# A nanobody against an archaeal ASCH domain

The site on this ASCH domain-containing protein from Candidatus Thermoplasmatota posed a mixed chemical problem: a proline-rich, largely hydrophobic loop lay beside a strand bearing aromatic and charged side chains. A binder had to cover nonpolar surface without stranding polar groups away from water.

Target sequence: MRLDFSREFVDLILRGRKRSTLRLGPKPLFPGLVVELTTGGRRFGRALVREVRFLLWSEVTEEIARMDGFGSRAELEEALERIYGRRPRNGDFFTLIVFELL

Starting nanobody (VHH): QVQLQESGGGLVQAGGSLRLSCAASGTLLRLGDAGWYRQAPGKERELVAGITSGGSTTYADSVKGRFTISRDNAKNTVYLQMNSLKPEDTAVYYCAVFIRDPSNPGYIKTYWGQGTQVTVSS

Co-folded model of the target and the binder:
């Protein structure tokens, strides 16, 4: 299993600043899964999935945004808009994957 | 409350097969994701296979192509078919069910079975 990231997040992940990723929709990811971390198809690390949470956008907090490597929920929202082509709606379902670098 | 009961473990020779079952009671399994985990002596519990409520599956690399997870929501049961067993598959196997906690939105309540021993001899 691979988790792909935009290049801009690689250093945040490697420095421990980004310890989660928020993905639109359900994902077949489970606690205890070891995943490859990739950017543009190139592996830059491995991680252990520590926690999987299922959140509506309305349930995403400032604390979650900071764990995800953003300074605020508003910054996370902007990044999600760039990634998915539209602003998240309150009823959008996300999978939050909390991970630990190996 | 959810209660999980595993069965189907035992002693098997390398190359052999076993089928594990996990029967859930107390809630409908279709409401949650499920997984099989294993723990060998002196090691941490590790994911073997997972299946979502919608039927999508995920496998640890060490078992891909040999193990198959499935679910029967009508019987409230999760299965692990284990083929081409190796001595390194020896462990206690645990069923887990992951259900969204309505009291804590975004948090998953995890229910564990008691475990079933699988021993693979050379």
């Amino acid at each position: 299993m691979r988790l792909d990231f935009s290049r801009e997040f690689v250093d945040l992940i490697l420095r421990g600043r980004k310890r989660s990723t928020l993905r639109l929709g359900p994902k077949p990811l489970f606690p205890g899964l070891v995943v490859e971390l990739t950017t543009g198809g190139r592996r830059f690390g491995r991680a252990l999935v520590r926690e999987v949470r299922f959140l509506l956008w309305s349930e995403v907090t400032e604390e979650i945004a900071r764990m995800d490597g953003f300074g605020s929920r508003a910054e996370l929202e902007e990044a999600l808009e760039r990634i998915y082509g539209r602003r998240p709606r309150n009823g959008d379902f996300f999978t939050l994957i909390v991970f630990e670098l190996l | 409350q959810v209660q999980l009961q595993e069965s189907g473990g035992g002693l098997v020779q390398a190359g052999g097969s076993l089928r594990l079952s996990c029967a859930a009671s107390g809630t409908l399994l279709r409401l949650g994701d499920a997984g099989w985990y294993r723990q060998a002596p002196g090691k941490e519990r590790e994911l073997v296979a997972g299946i979502t409520s919608g039927g999508s599956t995920t496998y640890a690399d060490s078992v891909k192509g040999r193990f198959t997870i499935s679910r029967d929501n009508a019987k409230n049961t999760v299965y692990l078919q284990m083929n081409s067993l190796k001595p390194e598959d020896t462990a206690v196997y645990y069923c887990a069910v992951f259900i969204r906690d309505p009291s804590n939105p975004g948090y998953i309540k995890t229910y564990w079975g008691q475990g079933t021993q699988v021993t693979v001899s050379s």

All structures and binding outcomes here were predicted computationally, not measured. Numbering is sequential along each chain and follows no antibody scheme. Mutations always refer to the binder, and "the template" means the best design so far.

## 1. D33Y + T58A + I99V

Binder D33 in CDR1 grazed target F30 and F54. In CDR2, T58 hydrogen-bonded to the target's P28 backbone and lay against its F30 and L33, while I99 in CDR3 had no steady contact. For predicted binding, the set was strongly beneficial and became the template.

Y33 packed against both phenylalanines and hydrogen-bonded to the target's K27 backbone. A58 kept only the nonpolar contacts, binder S56 met target P28, and binder F98 left target F30. An aromatic ring plausibly suited this patch better than a carboxylate, though no mutation was isolated.

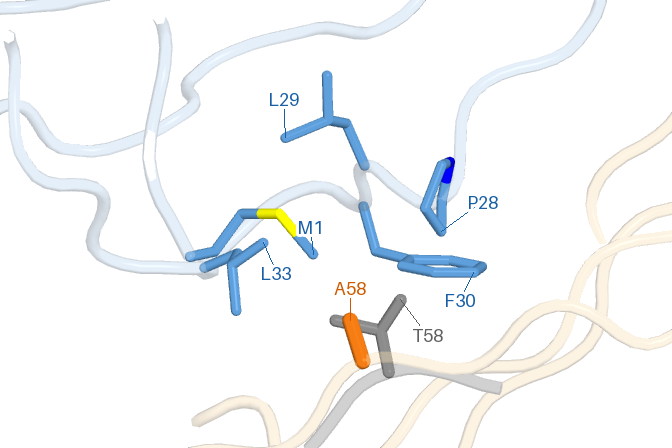
T58A near target P28, F30 and L33, with the old side chain gray, the new one orange and target residues blue. Throughout, dashed lines are the polar contacts of just the one model drawn; some don't hold up in repeat predictions, and the text doesn't count them.

## 2. A34P + T52Y + G106E

Binder A34 brushed target F30, T52 rested on target P28, and G106 in CDR3 skimmed target R53, F54, L55 and E59. For this candidate, predicted binding was much lower. No reliable pose emerged, leaving backbone strain, crowding and charge repulsion all possible.

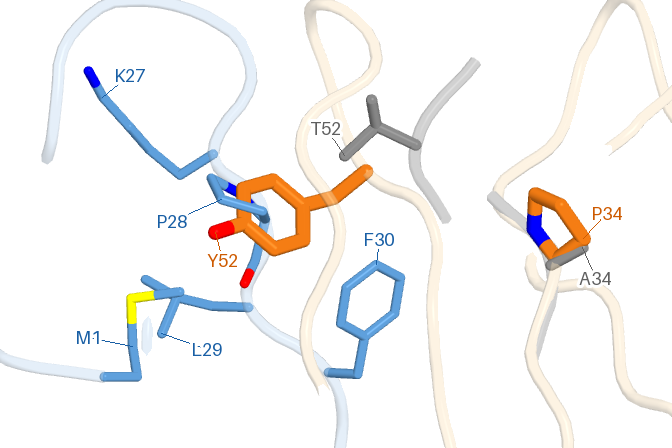
T52Y + A34P overlaid on the template's pose, near target P28 and F30.

## 3. A58I

Binder A58 sat against target F30 and L33. The A58I mutant looked like a large step backward in the prediction and could not be placed confidently. Isoleucine matched the hydrophobic surroundings but was probably too bulky.

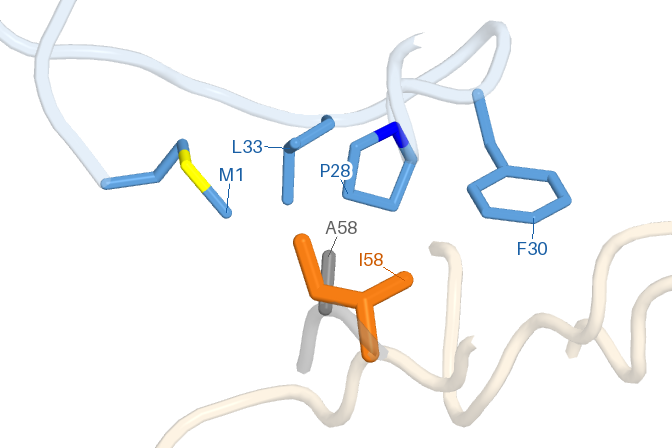
A58I beside target P28, F30 and L33.

## 4. I108Y

Binder I108 in CDR3 packed against target F54. Modelled binding strength for I108Y seemed far lower than for the template. The pose was uncertain, but a large ring may not have fitted so near the target strand.

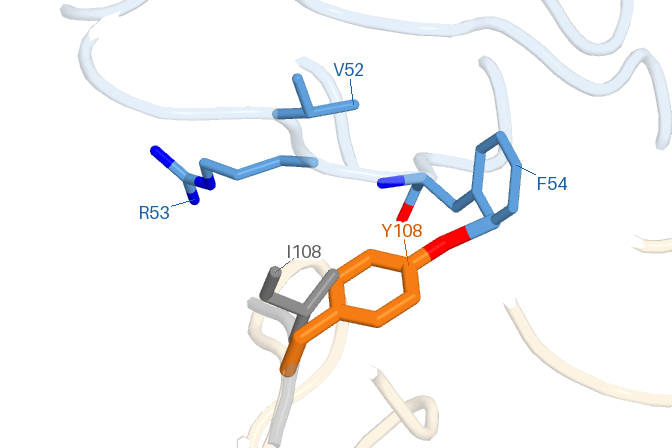
I108Y beside target V52, R53 and F54.

## 5. G50R

Binder G50 in CDR2 lay just within reach of target F30. As far as predicted binding went, G50R was severely detrimental, with no dependable pose. A long, charged side chain likely found neither room nor a partner against the hydrophobic loop.

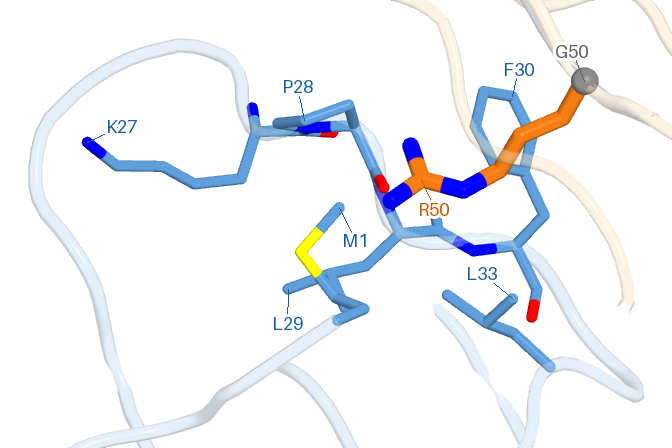
G50R overlaid on the template's pose, near target P28, F30 and L33.

## 6. R30S + Y33D + A58V

Binder R30 had no consistent contact, Y33 engaged target K27, F30 and F54, and A58 met target F30 and L33. Computed binding fell sharply, and the pose was unresolved. Losing the ring at 33 and enlarging 58 were both plausible causes.

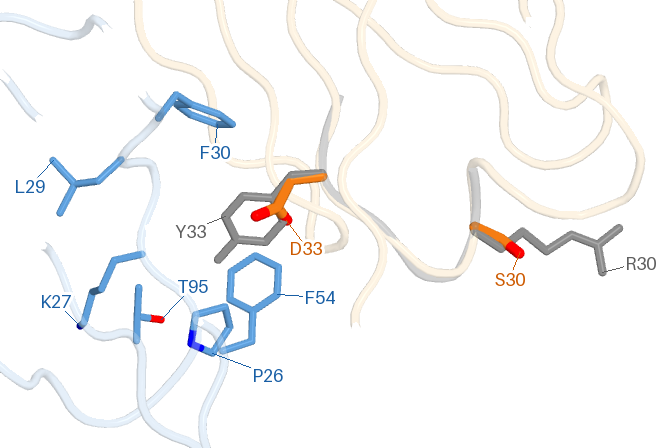
Y33D + R30S overlaid on the template's pose, near target K27, F30 and F54.

## 7. I51P + A58V + V99M

Binder I51 grazed target F30, A58 lay on target F30 and L33, and V99 made no lasting contact. This mutant looked like a major predicted setback, without a trustworthy pose. Proline may have disrupted the strand entering CDR2, or valine may have crowded the target loop.

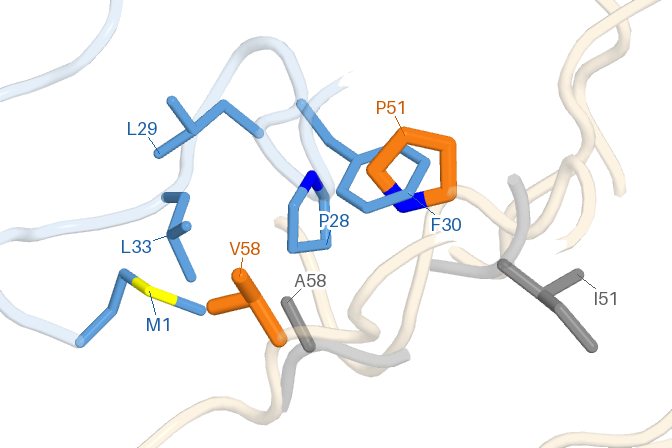
A58V + I51P overlaid on the template's pose, near target F30 and L33.

## 8. F98D

Binder F98 in CDR3 rested on target P31. Expected binding strength for F98D was far below the template's, and no convincing complex formed. Aromatic rings pack well against proline, whereas aspartate would have lost that contact and been costly to bury.

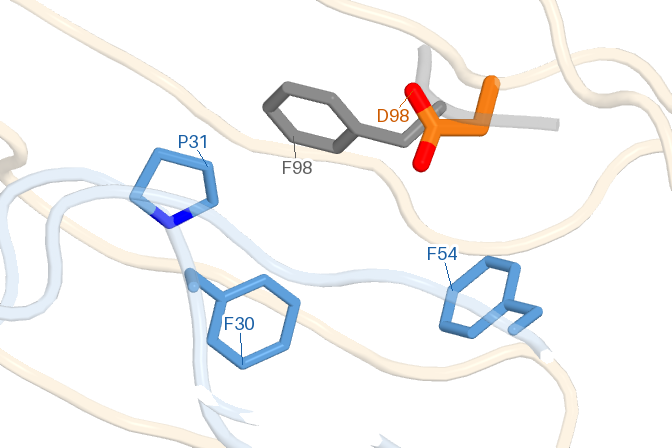
F98D overlaid on the template's pose, near target F30, P31 and F54.

## 9. Y107E

Binder Y107 in CDR3 both packed against and hydrogen-bonded to target R53. The mutation was predicted to be highly detrimental.

E107 hardly reached the arginine and formed no salt bridge, although binder I108 now leaned on R53. A flat ring against the arginine apparently mattered more than an opposite charge, and nearby target E51 may have repelled the glutamate.

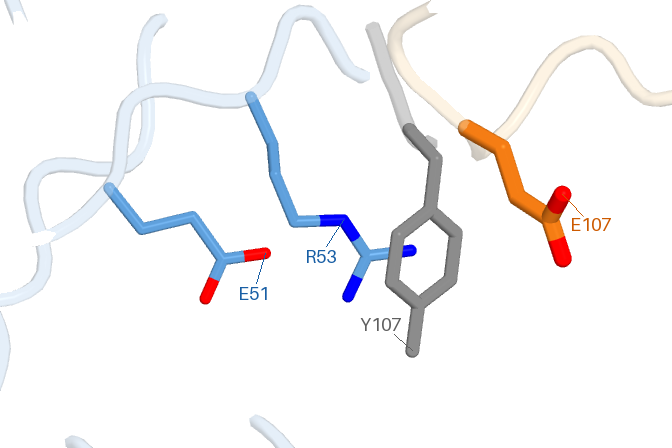
Y107E beside target E51 and R53.

## 10. Y33N + G106K + Y107D

Binder Y33 contacted target K27, F30 and F54, G106 skirted the target strand, and Y107 held target R53. Modelled binding was much lower, with no credible pose. Removing both tyrosines probably weakened the hold on loop and strand together.

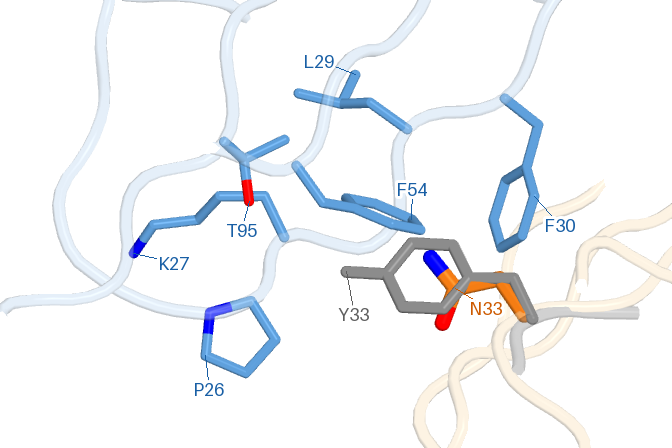
Y33N overlaid on the template's pose, near target K27, F30 and F54.

## 11. F98M + G106N + I108L

Binder F98 covered target P31, G106 lightly touched the target strand, and I108 met target F54. The mutant looked like a long step backward in predicted binding. Its pose was uncertain, so contacts could not explain why these fairly mild substitutions cost so much.

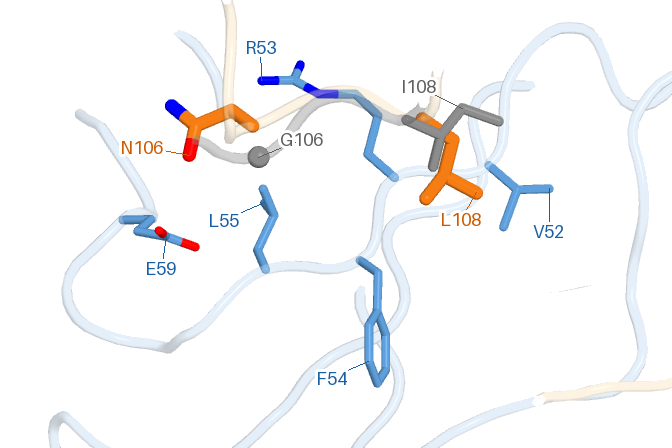
G106N + I108L near target R53, F54, L55 and E59.

## 12. Y33N

Binder Y33 lay against target F30 and F54 and hydrogen-bonded to the target's K27 backbone. Computed binding strength for Y33N seemed far weaker than for the template.

N33 lost the hydrogen bond and only brushed the phenylalanines, much like the original aspartate. A small polar side chain seemed unable to fill this aromatic patch.

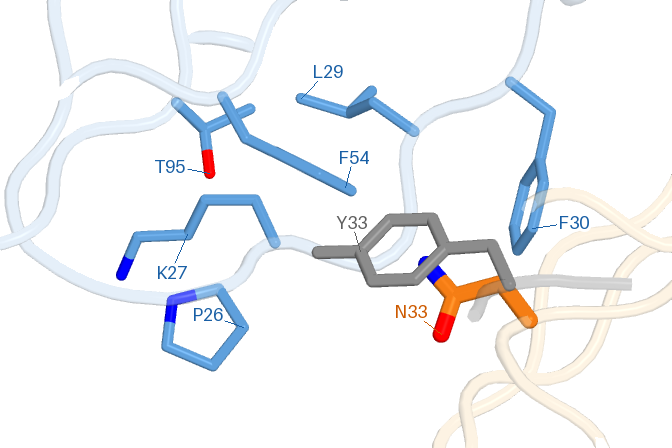
Y33N beside target K27, F30 and F54.

## 13. Y33L + I51L + Y59D

Binder Y33 engaged target K27, F30 and F54, while I51 and Y59 in CDR2 grazed target F30 and L33, respectively. The combination was strongly detrimental to predicted binding and gave no reliable pose. Leucine may have been a poor substitute for a flat ring, but the CDR2 mutations could also have been responsible.

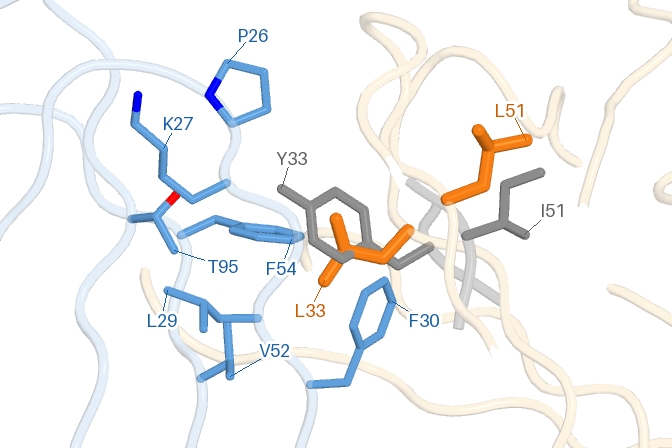
Y33L + I51L near target K27, F30 and F54.

## 14. Y33H + Y107F + I108P

Binder Y33 and Y107 provided packing and hydrogen bonds, the former at target K27, F30 and F54, the latter at target R53. Binder I108 met target F54. Predicted binding was about steady, and the template was retained.

H33 still packed on both phenylalanines, F107 on R53 and P108 on F54, while binder R100 gained contact with target L56. The tyrosine hydrogen bonds disappeared, suggesting that the rings did most of the work, though compensation among the mutations was possible.

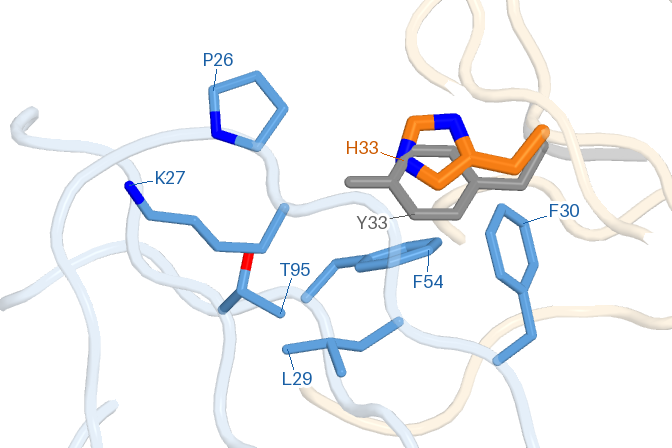
Y33H beside target K27, F30 and F54.

## 15. R100F + G106K + Y107H

Binder R100 in CDR3 formed a salt bridge with target E59, packed on target F54 and hydrogen-bonded to its backbone. G106 skimmed the same region, and Y107 held target R53. The mutant looked much worse in the prediction and lacked a dependable pose. Phenylalanine could not supply the arginine's polar interactions, a likely but unisolated cause.

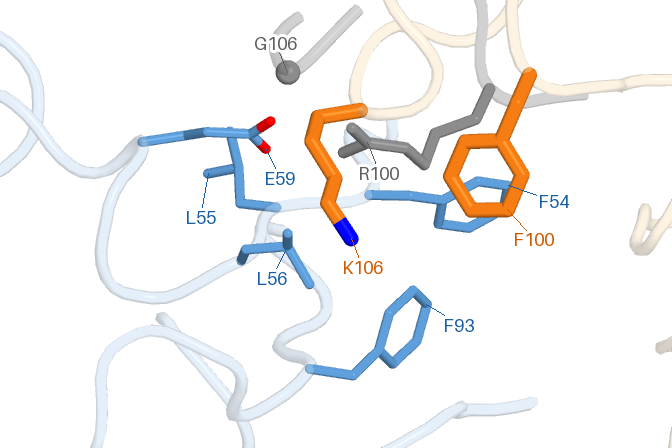
G106K + R100F overlaid on the template's pose, near target F54, L55 and E59.

## 16. I108T

Binder I108 offered only nonpolar packing against target F54. Predicted binding strength for I108T was clearly higher than for the template, which it replaced.

T108 kept that packing and hydrogen-bonded to the backbone of target V52 and F54. Binder Y33 gained packing on target P26 and K27, while binder Y107 lost its hydrogen bond to target R53. Threonine probably succeeded by staying compact and branched while offering a hydroxyl to the strand's exposed edge.

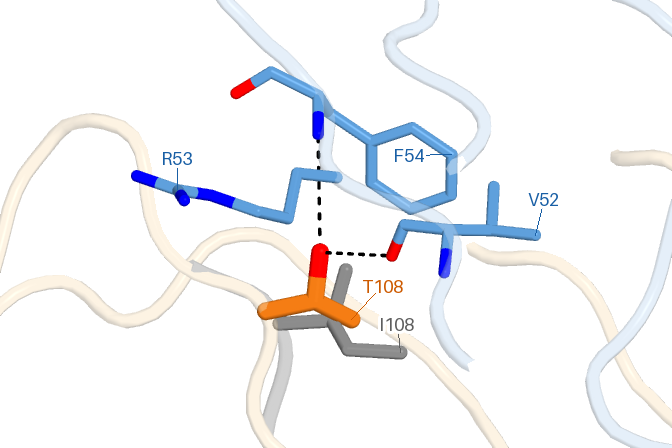
I108T beside target V52, R53 and F54.

## 17. R100M + Y107D + T108W

Binder R100 engaged target F54 and E59, Y107 lay on target R53, and T108 bonded to the target strand's backbone. Together the mutations were predicted to be very detrimental, and the pose was unresolved. They removed a cation, a ring and a compact hydroxyl side chain, any of which might have been needed.

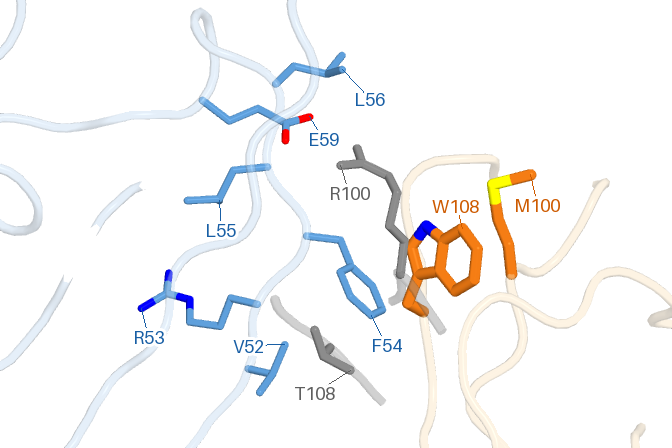
T108W + R100M overlaid on the template's pose, near target V52, F54 and E59.

## 18. T52Y + R100H + G106R

Binder T52 touched target P28, R100 engaged target F54 and E59, and the G106 backbone hydrogen-bonded to target R53. Expected binding was far lower, with no confident placement. Histidine likely could not replace the salt bridge, and added bulk at 52 or 106 may have interfered.

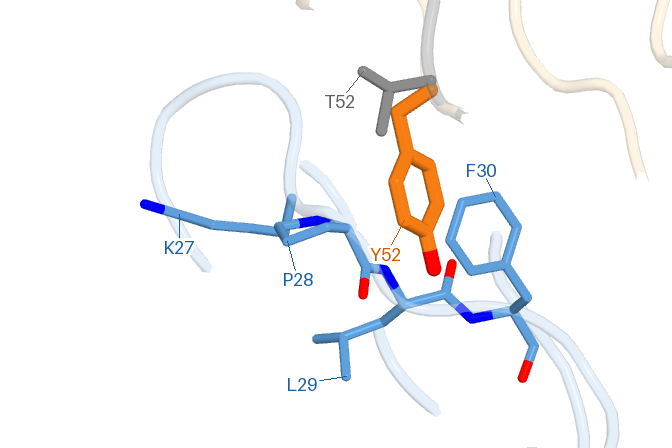
T52Y overlaid on the template's pose, near target K27, P28 and F30.

## The best design and what the target wanted

Candidate 16 was best overall, carrying D33Y + T58A + I99V + I108T. It had a confidently modelled interface and was predicted to bind far better than the starting nanobody.

Final sequence: QVQLQESGGGLVQAGGSLRLSCAASGTLLRLGYAGWYRQAPGKERELVAGITSGGSTAYADSVKGRFTISRDNAKNTVYLQMNSLKPEDTAVYYCAVFVRDPSNPGYTKTYWGQGTQVTVSS

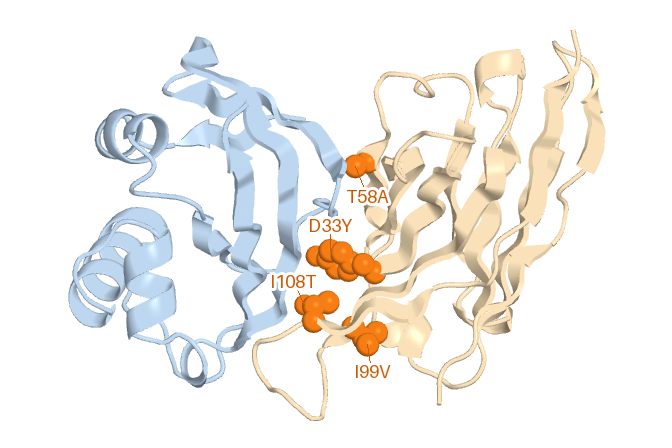
The final complex, with the target pale blue, the binder pale orange and side chains that differ from the start as orange spheres.

At the target loop, the predictions favored a ring at binder 33 against target F30 and F54, phenylalanine at binder 98 over target P31, and small residues at binder 50 and 58. Framework residues Y37 and L47, never varied, bonded to the target's P31 backbone and covered its F30, G32 and L33, respectively.

Along the target strand, they favored a ring at binder 107 against target R53 and threonine at binder 108 for the exposed backbone. Keeping binder R100 for target E59, along with T52 and G106, also looked prudent, although these were only changed in combinations. The changes to avoid were small polar or acidic replacements for the interface rings, and extra bulk at binder 50, 58 or 108.